The target is an ATPase AAA-type core domain-containing protein from Neoheterodontei.

Target sequence: MAALLYCLPLTSPWLQAEENGEQVRVNECLRLLKDDRTPLVIMGEQNCGKTVLLFQAGVAYANQDYHVTAISRSPLSRMPLSVHGMIRPEAAGMLQTLTFLYMSKVSDLVAYCATLHTKPVLPDVLIVDDLDFYFNQLTEPSVEAGSARLCALLVDAAHFIKQKSSLGVLMCACGNYNNAWRHVLGQFKFTLADITADEKENEKYSVHVQTQTDDVTVTYQVQTSAVMIKDVVFRRALSLNADMSVTNK

Starting minibinder sequence: MSIVEKVMERIKERAEEYPEYAEELKGFYGNPHPVQTLIWALGPEEGLTDEEKIDKIADELVEIAKAKV

Predicted complex (target, then binder):
Amino acid sequence: MAALLYCLPLTSPWLQAEENGEQVRVNECLRLLKDDRTPLVIMGEQNCGKTVLLFQAGVAYANQDYHVTAISRSPLSRMPLSVHGMIRPEAAGMLQTLTFLYMSKVSDLVAYCATLHTKPVLPDVLIVDDLDFYFNQLTEPSVEAGSARLCALLVDAAHFIKQKSSLGVLMCACGNYNNAWRHVLGQFKFTLADITADEKENEKYSVHVQTQTDDVTVTYQVQTSAVMIKDVVFRRALSLNADMSVTNK
Amino acid sequence: MSIVEKVMERIKERAEEYPEYAEELKGFYGNPHPVQTLIWALGPEEGLTDEEKIDKIADELVEIAKAKV
Repeated sequence: MAALLYCLPLTSPWLQAEENGEQVRVNECLRLLKDDRTPLVIMGEQNCGKTVLLFQAGVAYANQDYHVTAISRSPLSRMPLSVHGMIRPEAAGMLQTLTFLYMSKVSDLVAYCATLHTKPVLPDVLIVDDLDFYFNQLTEPSVEAGSARLCALLVDAAHFIKQKSSLGVLMCACGNYNNAWRHVLGQFKFTLADITADEKENEKYSVHVQTQTDDVTVTYQVQTSAVMIKDVVFRRALSLNADMSVTNK
Repeated sequence: MSIVEKVMERIKERAEEYPEYAEELKGFYGNPHPVQTLIWALGPEEGLTDEEKIDKIADELVEIAKAKV
């Protein structure tokens, strides 16, 4: 199951119903994003919708009876928003397949990853909200070295899960406040989903994902009760790797 | 006060209202996992204030406690 498909809510019935000519474009996105794009990290500033997108993906996996473990610094401080038009799962079913772990110290997250092999039941999907909160606790001997150690542990944990249970999805949310984190995440081959704010409209954002072959942008607006999808732009890169290797840009 | 903490306080009120389920409701005290799950699954309800959502979540926890007795 494709993590990007769930994090970029491209299956919303609202989006499909409003753009009849866009049904072909959405179906093309679905085919191109079917590949597992994990590990995945959503990058953005505070209150830009990172947690909403990440948790919506977690709900989608849990609704399909995958075991989801969501790690965050603390329990929710406010009511979560939904993505408008997405199907809400049954709450009783979620109690069986969704696990929340709260870790205020990076040492707890490190220990979790390091002891995962001893657990009798493993998650299929691992979610780490507020990855920047943990990166900020790892500054020795350098920010690069500390964040690299955590990334290595997370990726190794997902790999172990995949070998044992066949899925091994890893999805994270991270603040974009330190270029070193972005660089390290790239070195560990995280697919980056970058959120940027609209210059003119308050609470309007775009999440942009560029892979080797595809460029997807989803525009949304954060409203009082929901996140409203406004637009989807999909572009396919045609064999650009050959051309880019020739020129130094 | 966080939404989880507000729900926890509402559960304590429900335990006084339903003494026959109080032991099962006490199982949620300081255990944010089932509360967090219900907040995540039920919290986006449209047209409700946060207080109404907290009441609805607490009522769902009472129904879960009843089912365990």

Every structure and change in binding described here is a computed prediction, and none has been measured.

If H33S and Q36E were adopted in the binder's third helix, would they be worth keeping?

Result: Yes, predicted binding improves greatly over the starting design. Binder H33 hydrogen-bonds to the backbone of target L98 and F100 and rests on T99; the smaller serine keeps the F100 bond and lies against that residue. Binder E36 retains the glutamine's bond to the target's L76 backbone, loses the one to Y102, and touches P75. A compact side chain at 33 may let the helix sit more comfortably, though neither substitution is tested alone. Both are carried forward.

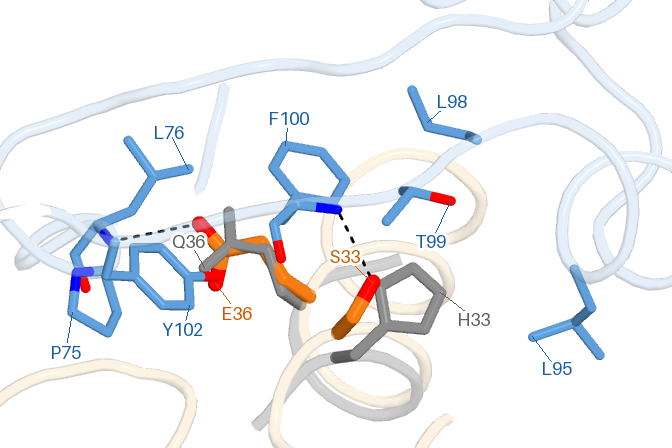
H33S and Q36E, with old side chains in gray, new ones in orange, and target residues including L76, F100 and Y102 in blue. The close-ups each come from a single predicted structure, whose polar contacts are dashed; the text goes by what most predictions agree on, which may be fewer bonds.

Do E36L and T37R, neighbours in that helix, confer improved recognition of the target?

Result: No, predicted recognition worsens sharply. In the best design so far, binder E36 and T37 hydrogen-bond to the target backbone at L76 and L98, respectively. The variant cannot be placed reliably, so its contacts are unknown. Leucine's side chain cannot form such a bond, however, and arginine may be too long and charged for the surface around target M94 and L95.

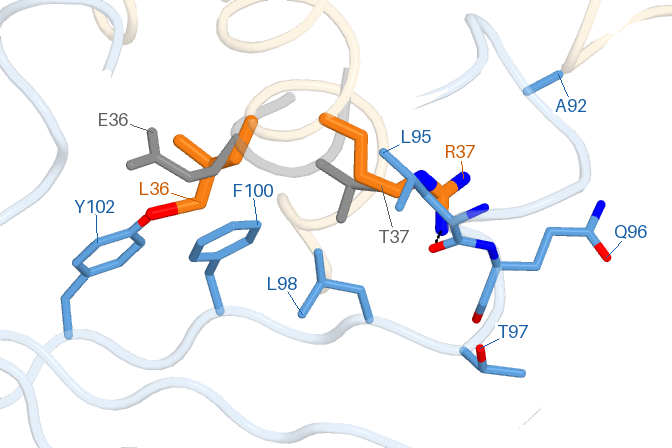
E36L and T37R, with target L95, L98, F100 and Y102.

Is the variant with W40Y in the third helix and E45D in the following loop a stronger binder than the best design so far?

Result: No, it is predicted to be about equivalent, and is not kept. Tyrosine meets the same target residues as tryptophan, F55, L76, P80 and F100, suggesting that another aromatic ring can serve this hydrophobic patch. Binder D45 forms a salt bridge with target R88, which E45 only grazes, yet the pair brings no net gain.

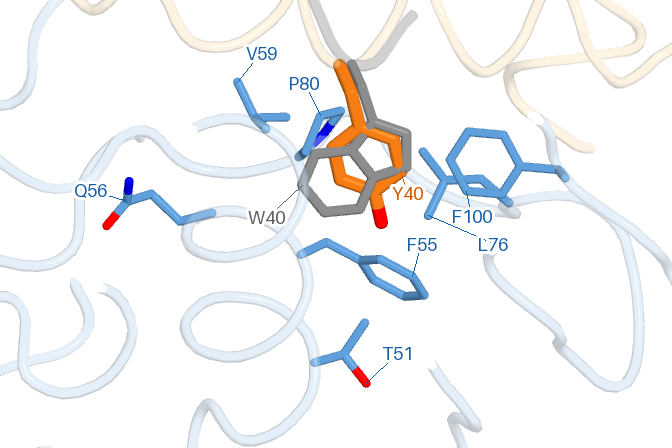
W40Y among target F55, L76, P80 and F100.

What's the likely effect of E36D and T37V in the third helix?

Result: A loss in binding is predicted. The shorter aspartate hydrogen-bonds to target Y102 but gives up the L76 backbone. Valine, similar to threonine in shape, stays against target M94, L95 and L98 but has no hydroxyl for the L98 backbone. Losing these backbone bonds is a plausible cause, since much of the packing survives.

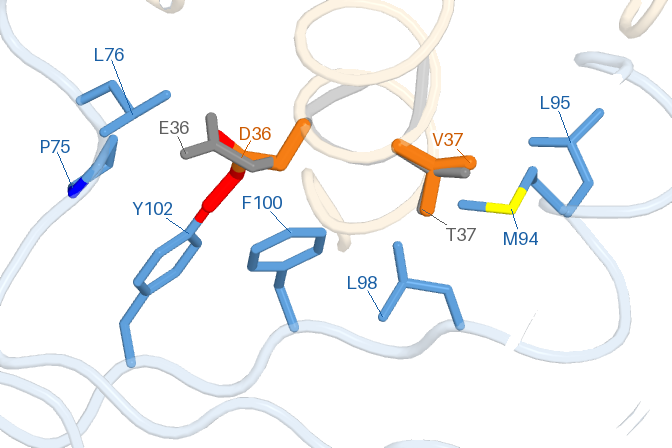
E36D and T37V, with target L76, M94, L95, L98 and Y102.

Does combining S33D and W40F, both in the third helix, improve binding, or is it a liability?

Result: It is a serious liability for predicted binding. No dependable bound arrangement emerges, so any explanation is tentative. Aspartate puts a charge where binder S33 bonds to the backbone of target F100, while phenylalanine offers less surface than tryptophan to the patch around target F55.

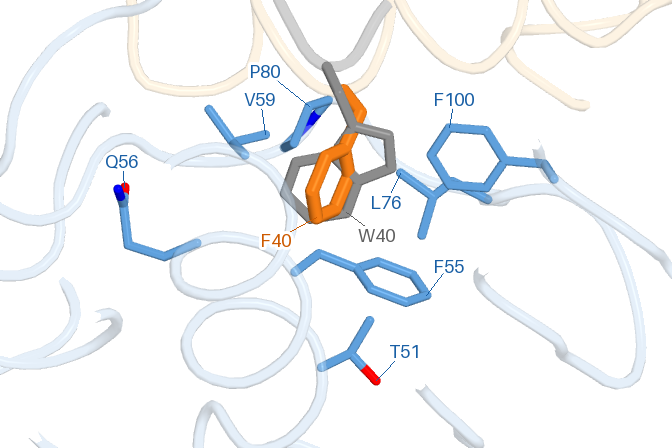
W40F laid onto the earlier design's pose, with target F55, L76, P80 and F100.

Would you expect T37L in the third helix and P44Y in the loop beyond it to loosen this binder's hold?

Result: Yes, the modelled hold loosens greatly, and the variant's position on the target is too uncertain to read contacts from. Leucine removes the hydroxyl that bonds to target L98. Tyrosine replaces a compact, rigid proline lying against target P80 and S82. The extra bulk could be troublesome at either site.

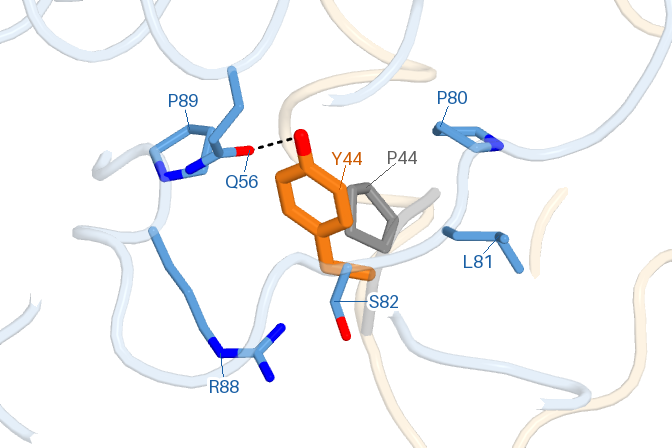
P44Y, with target P80, S82, R88 and P89.

Would P34K and E36H, both in the third helix, be worth adopting for binding purposes?

Result: Not especially; predicted binding barely changes, and the pair is set aside. Lysine settles against target L95, which the proline hardly reaches. Histidine loses the glutamate's bond to the target's L76 backbone, but lies against L76 and hydrogen-bonds to Y102. Elsewhere, binder F28 replaces I64 in contact with target L95. These gains and losses may cancel.

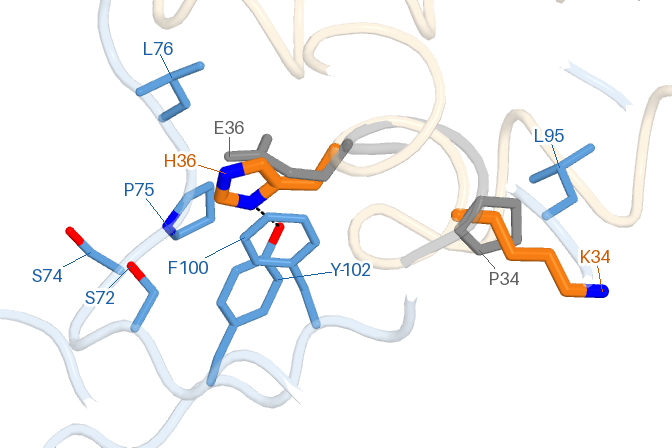
P34K and E36H, with target L76, L95, F100 and Y102.

Does the binder recognize its target better with V4R in the first helix and P44I in the loop after the third?

Result: No, computed recognition is far worse. Arginine touches target P75 as valine does. Isoleucine keeps the proline's contacts and adds target L81, P89 and a backbone hydrogen bond to R88. Meanwhile, binder S33 loses its packing against target F100, and binder E36 its bond to the L76 backbone. Local gains may come at the cost of unseating the third helix.

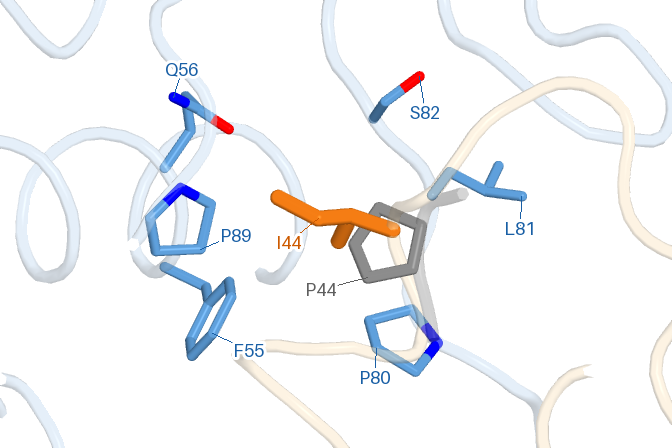
P44I, with target P80, L81, S82 and P89.

Is the variant with S2T near the amino terminus and P34K in the third helix a stronger binder than the best design so far?

Result: Yes, it is predicted to be stronger. Threonine rests on target S77 and lysine on target L95, where the old residues make only glancing contact. As in the earlier step containing P34K, binder I3 gains target L76, binder F28 gains L95, and the backbone of binder P32 bonds to Y102. These additions seem to outweigh losing binder E46's bond to target S82 and binder I64's contact with L95. Both substitutions are carried forward, with credit going to the pair.

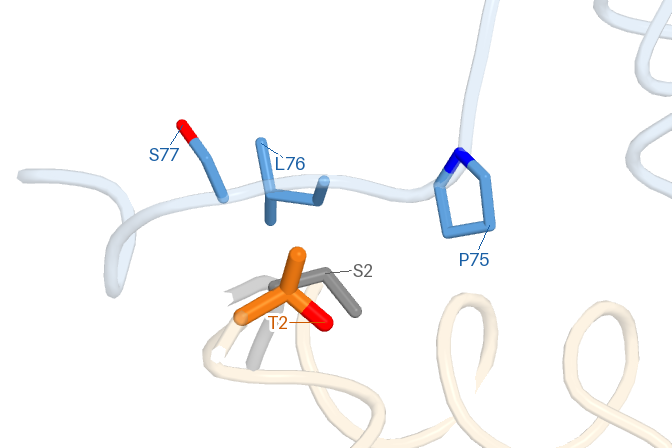
S2T beside target P75, L76 and S77.

What effect is likely from M8Q in the first helix and L61A in the fourth?

Result: A gain in binding is predicted. Neither position has a lasting contact with the target, before or after. Elsewhere, binder E60 now touches target A91, and binder E36 packs less against target Y102, though it hydrogen-bonds to it in this design. The contacts do not explain the gain; a shift in how the binder's helices fit together is one possibility. Both substitutions join the best design so far.

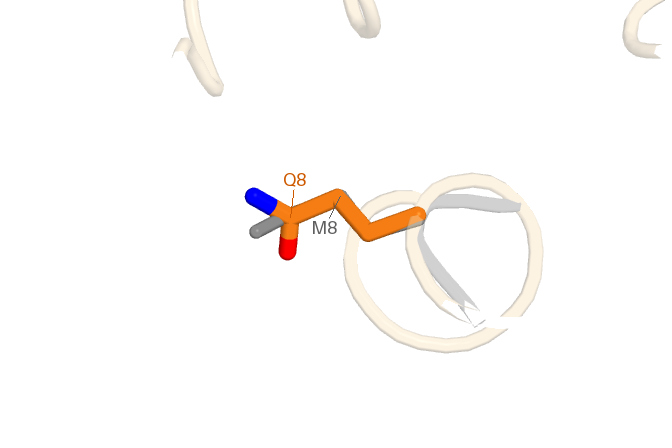
M8Q, with no target residue near enough to be drawn.

Do E36L in the third helix and I64L in the fourth improve binding, or are they a liability?

Result: They are predicted to be a major liability. Binder L36 still lies against target L76 and F100 but cannot make the glutamate's hydrogen bonds to the L76 backbone and Y102. Binder L64 keeps target A92 and loses L95, and binder P32 loses its bond to target Y102. The missing polar contacts are a reasonable suspect, as E36L also appears in an earlier steep decline.

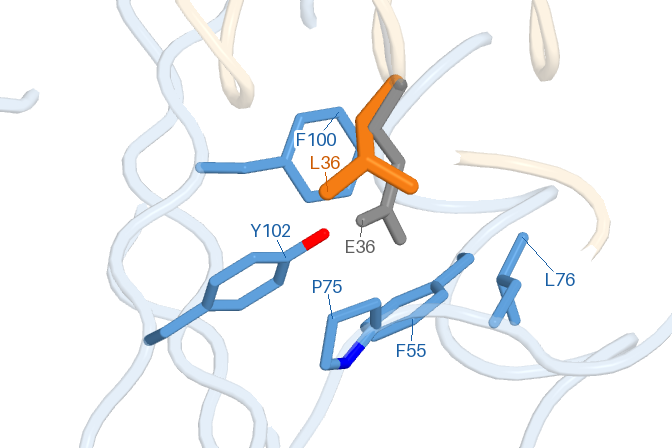
E36L, with target L76, F100 and Y102.

Would you expect F28Y in the second helix and I64V in the fourth to loosen the hold on the target?

Result: No, the predicted hold is essentially unchanged, and neither is kept. Tyrosine rests on target L95 as phenylalanine does, while valine keeps target A92 and loses L95. That the same loss is tolerated here points toward E36L as the larger problem in the previous step, without proving it.

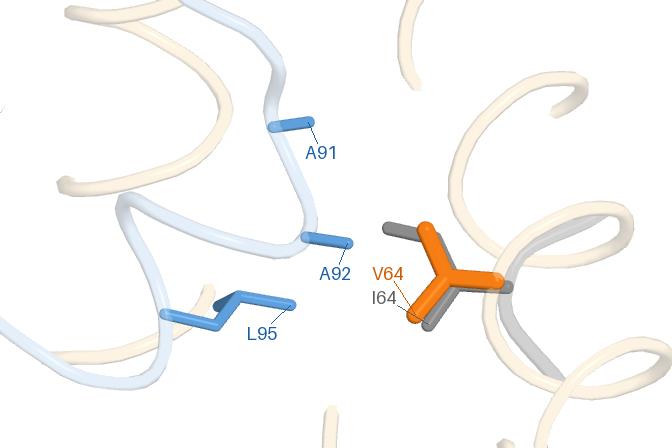
I64V beside target A91, A92 and L95.

If P32I and S33L were introduced early in the third helix, would they be worth keeping?

Result: No, predicted binding declines steeply. Isoleucine touches target P75, abandoning the proline's packing and backbone bond with Y102. Leucine lies against target F100 and Y102 but lacks the serine's bond to the F100 backbone. Added hydrophobic contact appears to be a poor exchange for hydrogen bonds along this target strand.

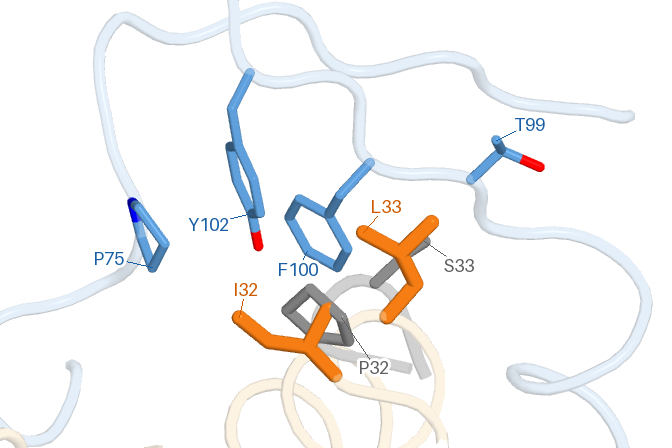
P32I and S33L, with target P75, T99, F100 and Y102.

Do E36I and L42R, both in the third helix, confer better recognition?

Result: No, modelled recognition is much poorer. Isoleucine touches target P75, F100 and Y102 without the glutamate's hydrogen bonds. Arginine trades the leucine's contact with target A91 for a bond to the P89 backbone, and brings its positive charge close to target R88. Lost bonds and charge repulsion could both contribute, as could binder P32 parting from target Y102.

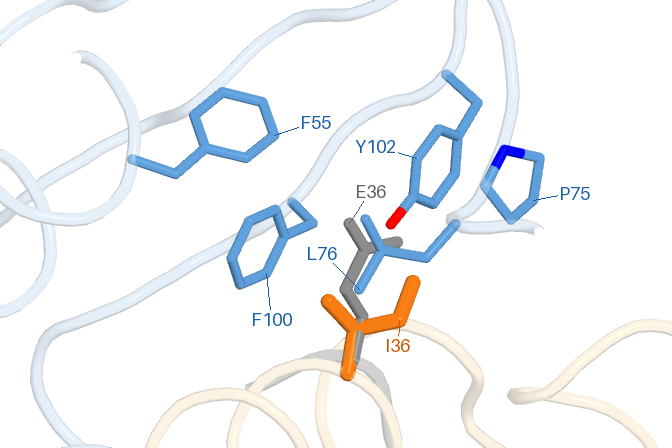
E36I, with target P75, L76, F100 and Y102.

Is the variant with E45Q in the loop after the third helix and E60Q in the fourth helix stronger than the best design so far?

Result: No, its computed binding is about the same, and it is not adopted. Binder E45 forms a salt bridge with target R88 in the best design so far, whereas glutamine only brushes that residue. Binder Q60 touches target A91 just as glutamate does. The salt bridge seems to contribute little, as is common where water competes for charged groups.

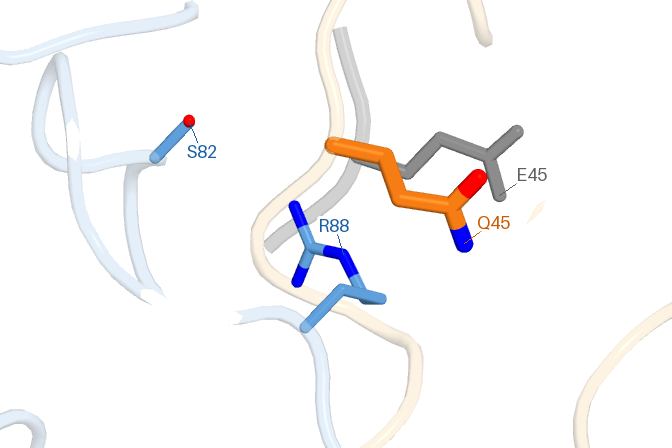
E45Q near target S82 and R88.

What's the likely effect of T37M in the third helix with E46F in the following loop?

Result: A large loss in binding is predicted. Methionine keeps the threonine's hydrophobic neighbours and reaches target A91, but forfeits the bond to the L98 backbone. Binder E46 hydrogen-bonds to target H84 and touches A226, while phenylalanine finds no lasting partner. Either lost polar contact could account for the decline.

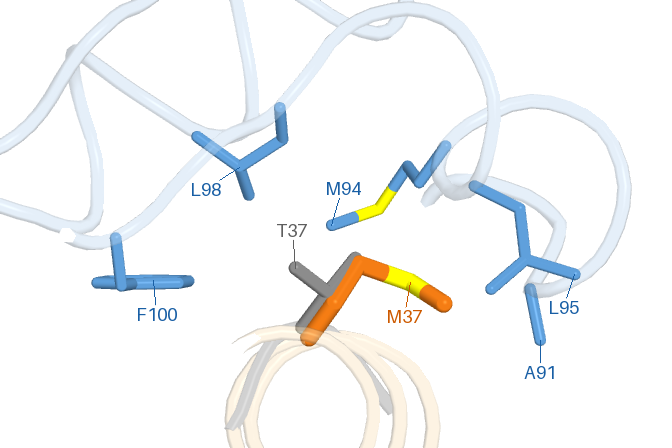
T37M among target A91, M94, L95 and L98.

Does pairing K34T with T37F in the third helix improve binding, or is it a liability?

Result: It is a severe liability for predicted binding. Threonine at 34 scarcely reaches target L95, and binder F28 and L38 lose that residue too. Phenylalanine, like methionine before it, touches target A91, M94, L95 and L98 without bonding to the backbone. A bulky group at 37 may both remove an anchor and push its neighbours away.

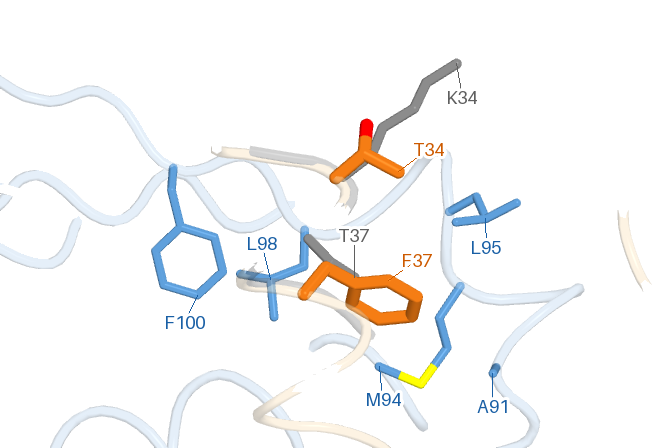
K34T and T37F, with target A91, M94, L95 and L98.

The best design overall carries S2T, M8Q, H33S, P34K, Q36E and L61A, and is predicted to bind far better than the starting design.

Final sequence: MTIVEKVQERIKERAEEYPEYAEELKGFYGNPSKVETLIWALGPEEGLTDEEKIDKIADEAVEIAKAKV

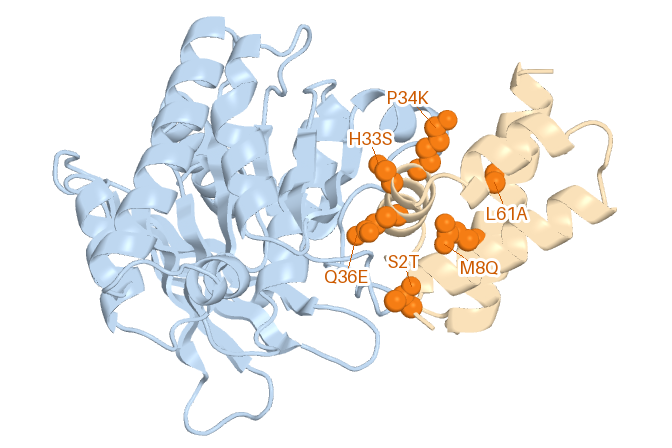
The whole final complex, with the target in pale blue, the binder in pale orange, and side chains that differ from the start as orange spheres.

What, then, does this target want from a binder? The predictions favor a third helix that hydrogen-bonds to the target's backbone amid hydrophobic surroundings: binder S33 to target F100, binder E36 to target L76, and binder T37 to target L98. Small hydroxyl-bearing side chains appear best suited to 33 and 37. Position 36 seems to need a polar group with enough reach: the histidine variant holds level, the aspartate variant declines, and those with leucine or isoleucine fall sharply. Because the substitutions come in pairs, these preferences remain inferences.

Around those bonds, the predictions favor an aromatic ring at binder position 40, tryptophan or perhaps tyrosine, against target F55, L76, P80 and F100. Binder F28, K34 and L38 gather around target L95, while binder T2, I3 and V4 cover the target loop from P75 to M79. The binder's prolines at 32 and 44 and its glutamate at 46 are safest retained, whereas conservative changes at 28, 45, 60 and 64 can be tolerated.

The predictions argue against trading the third helix's hydrogen bonds for hydrophobic bulk and, more tentatively, against placing a positive charge at binder position 42 beside target R88. They favor adding contacts at the edges while leaving those central bonds intact.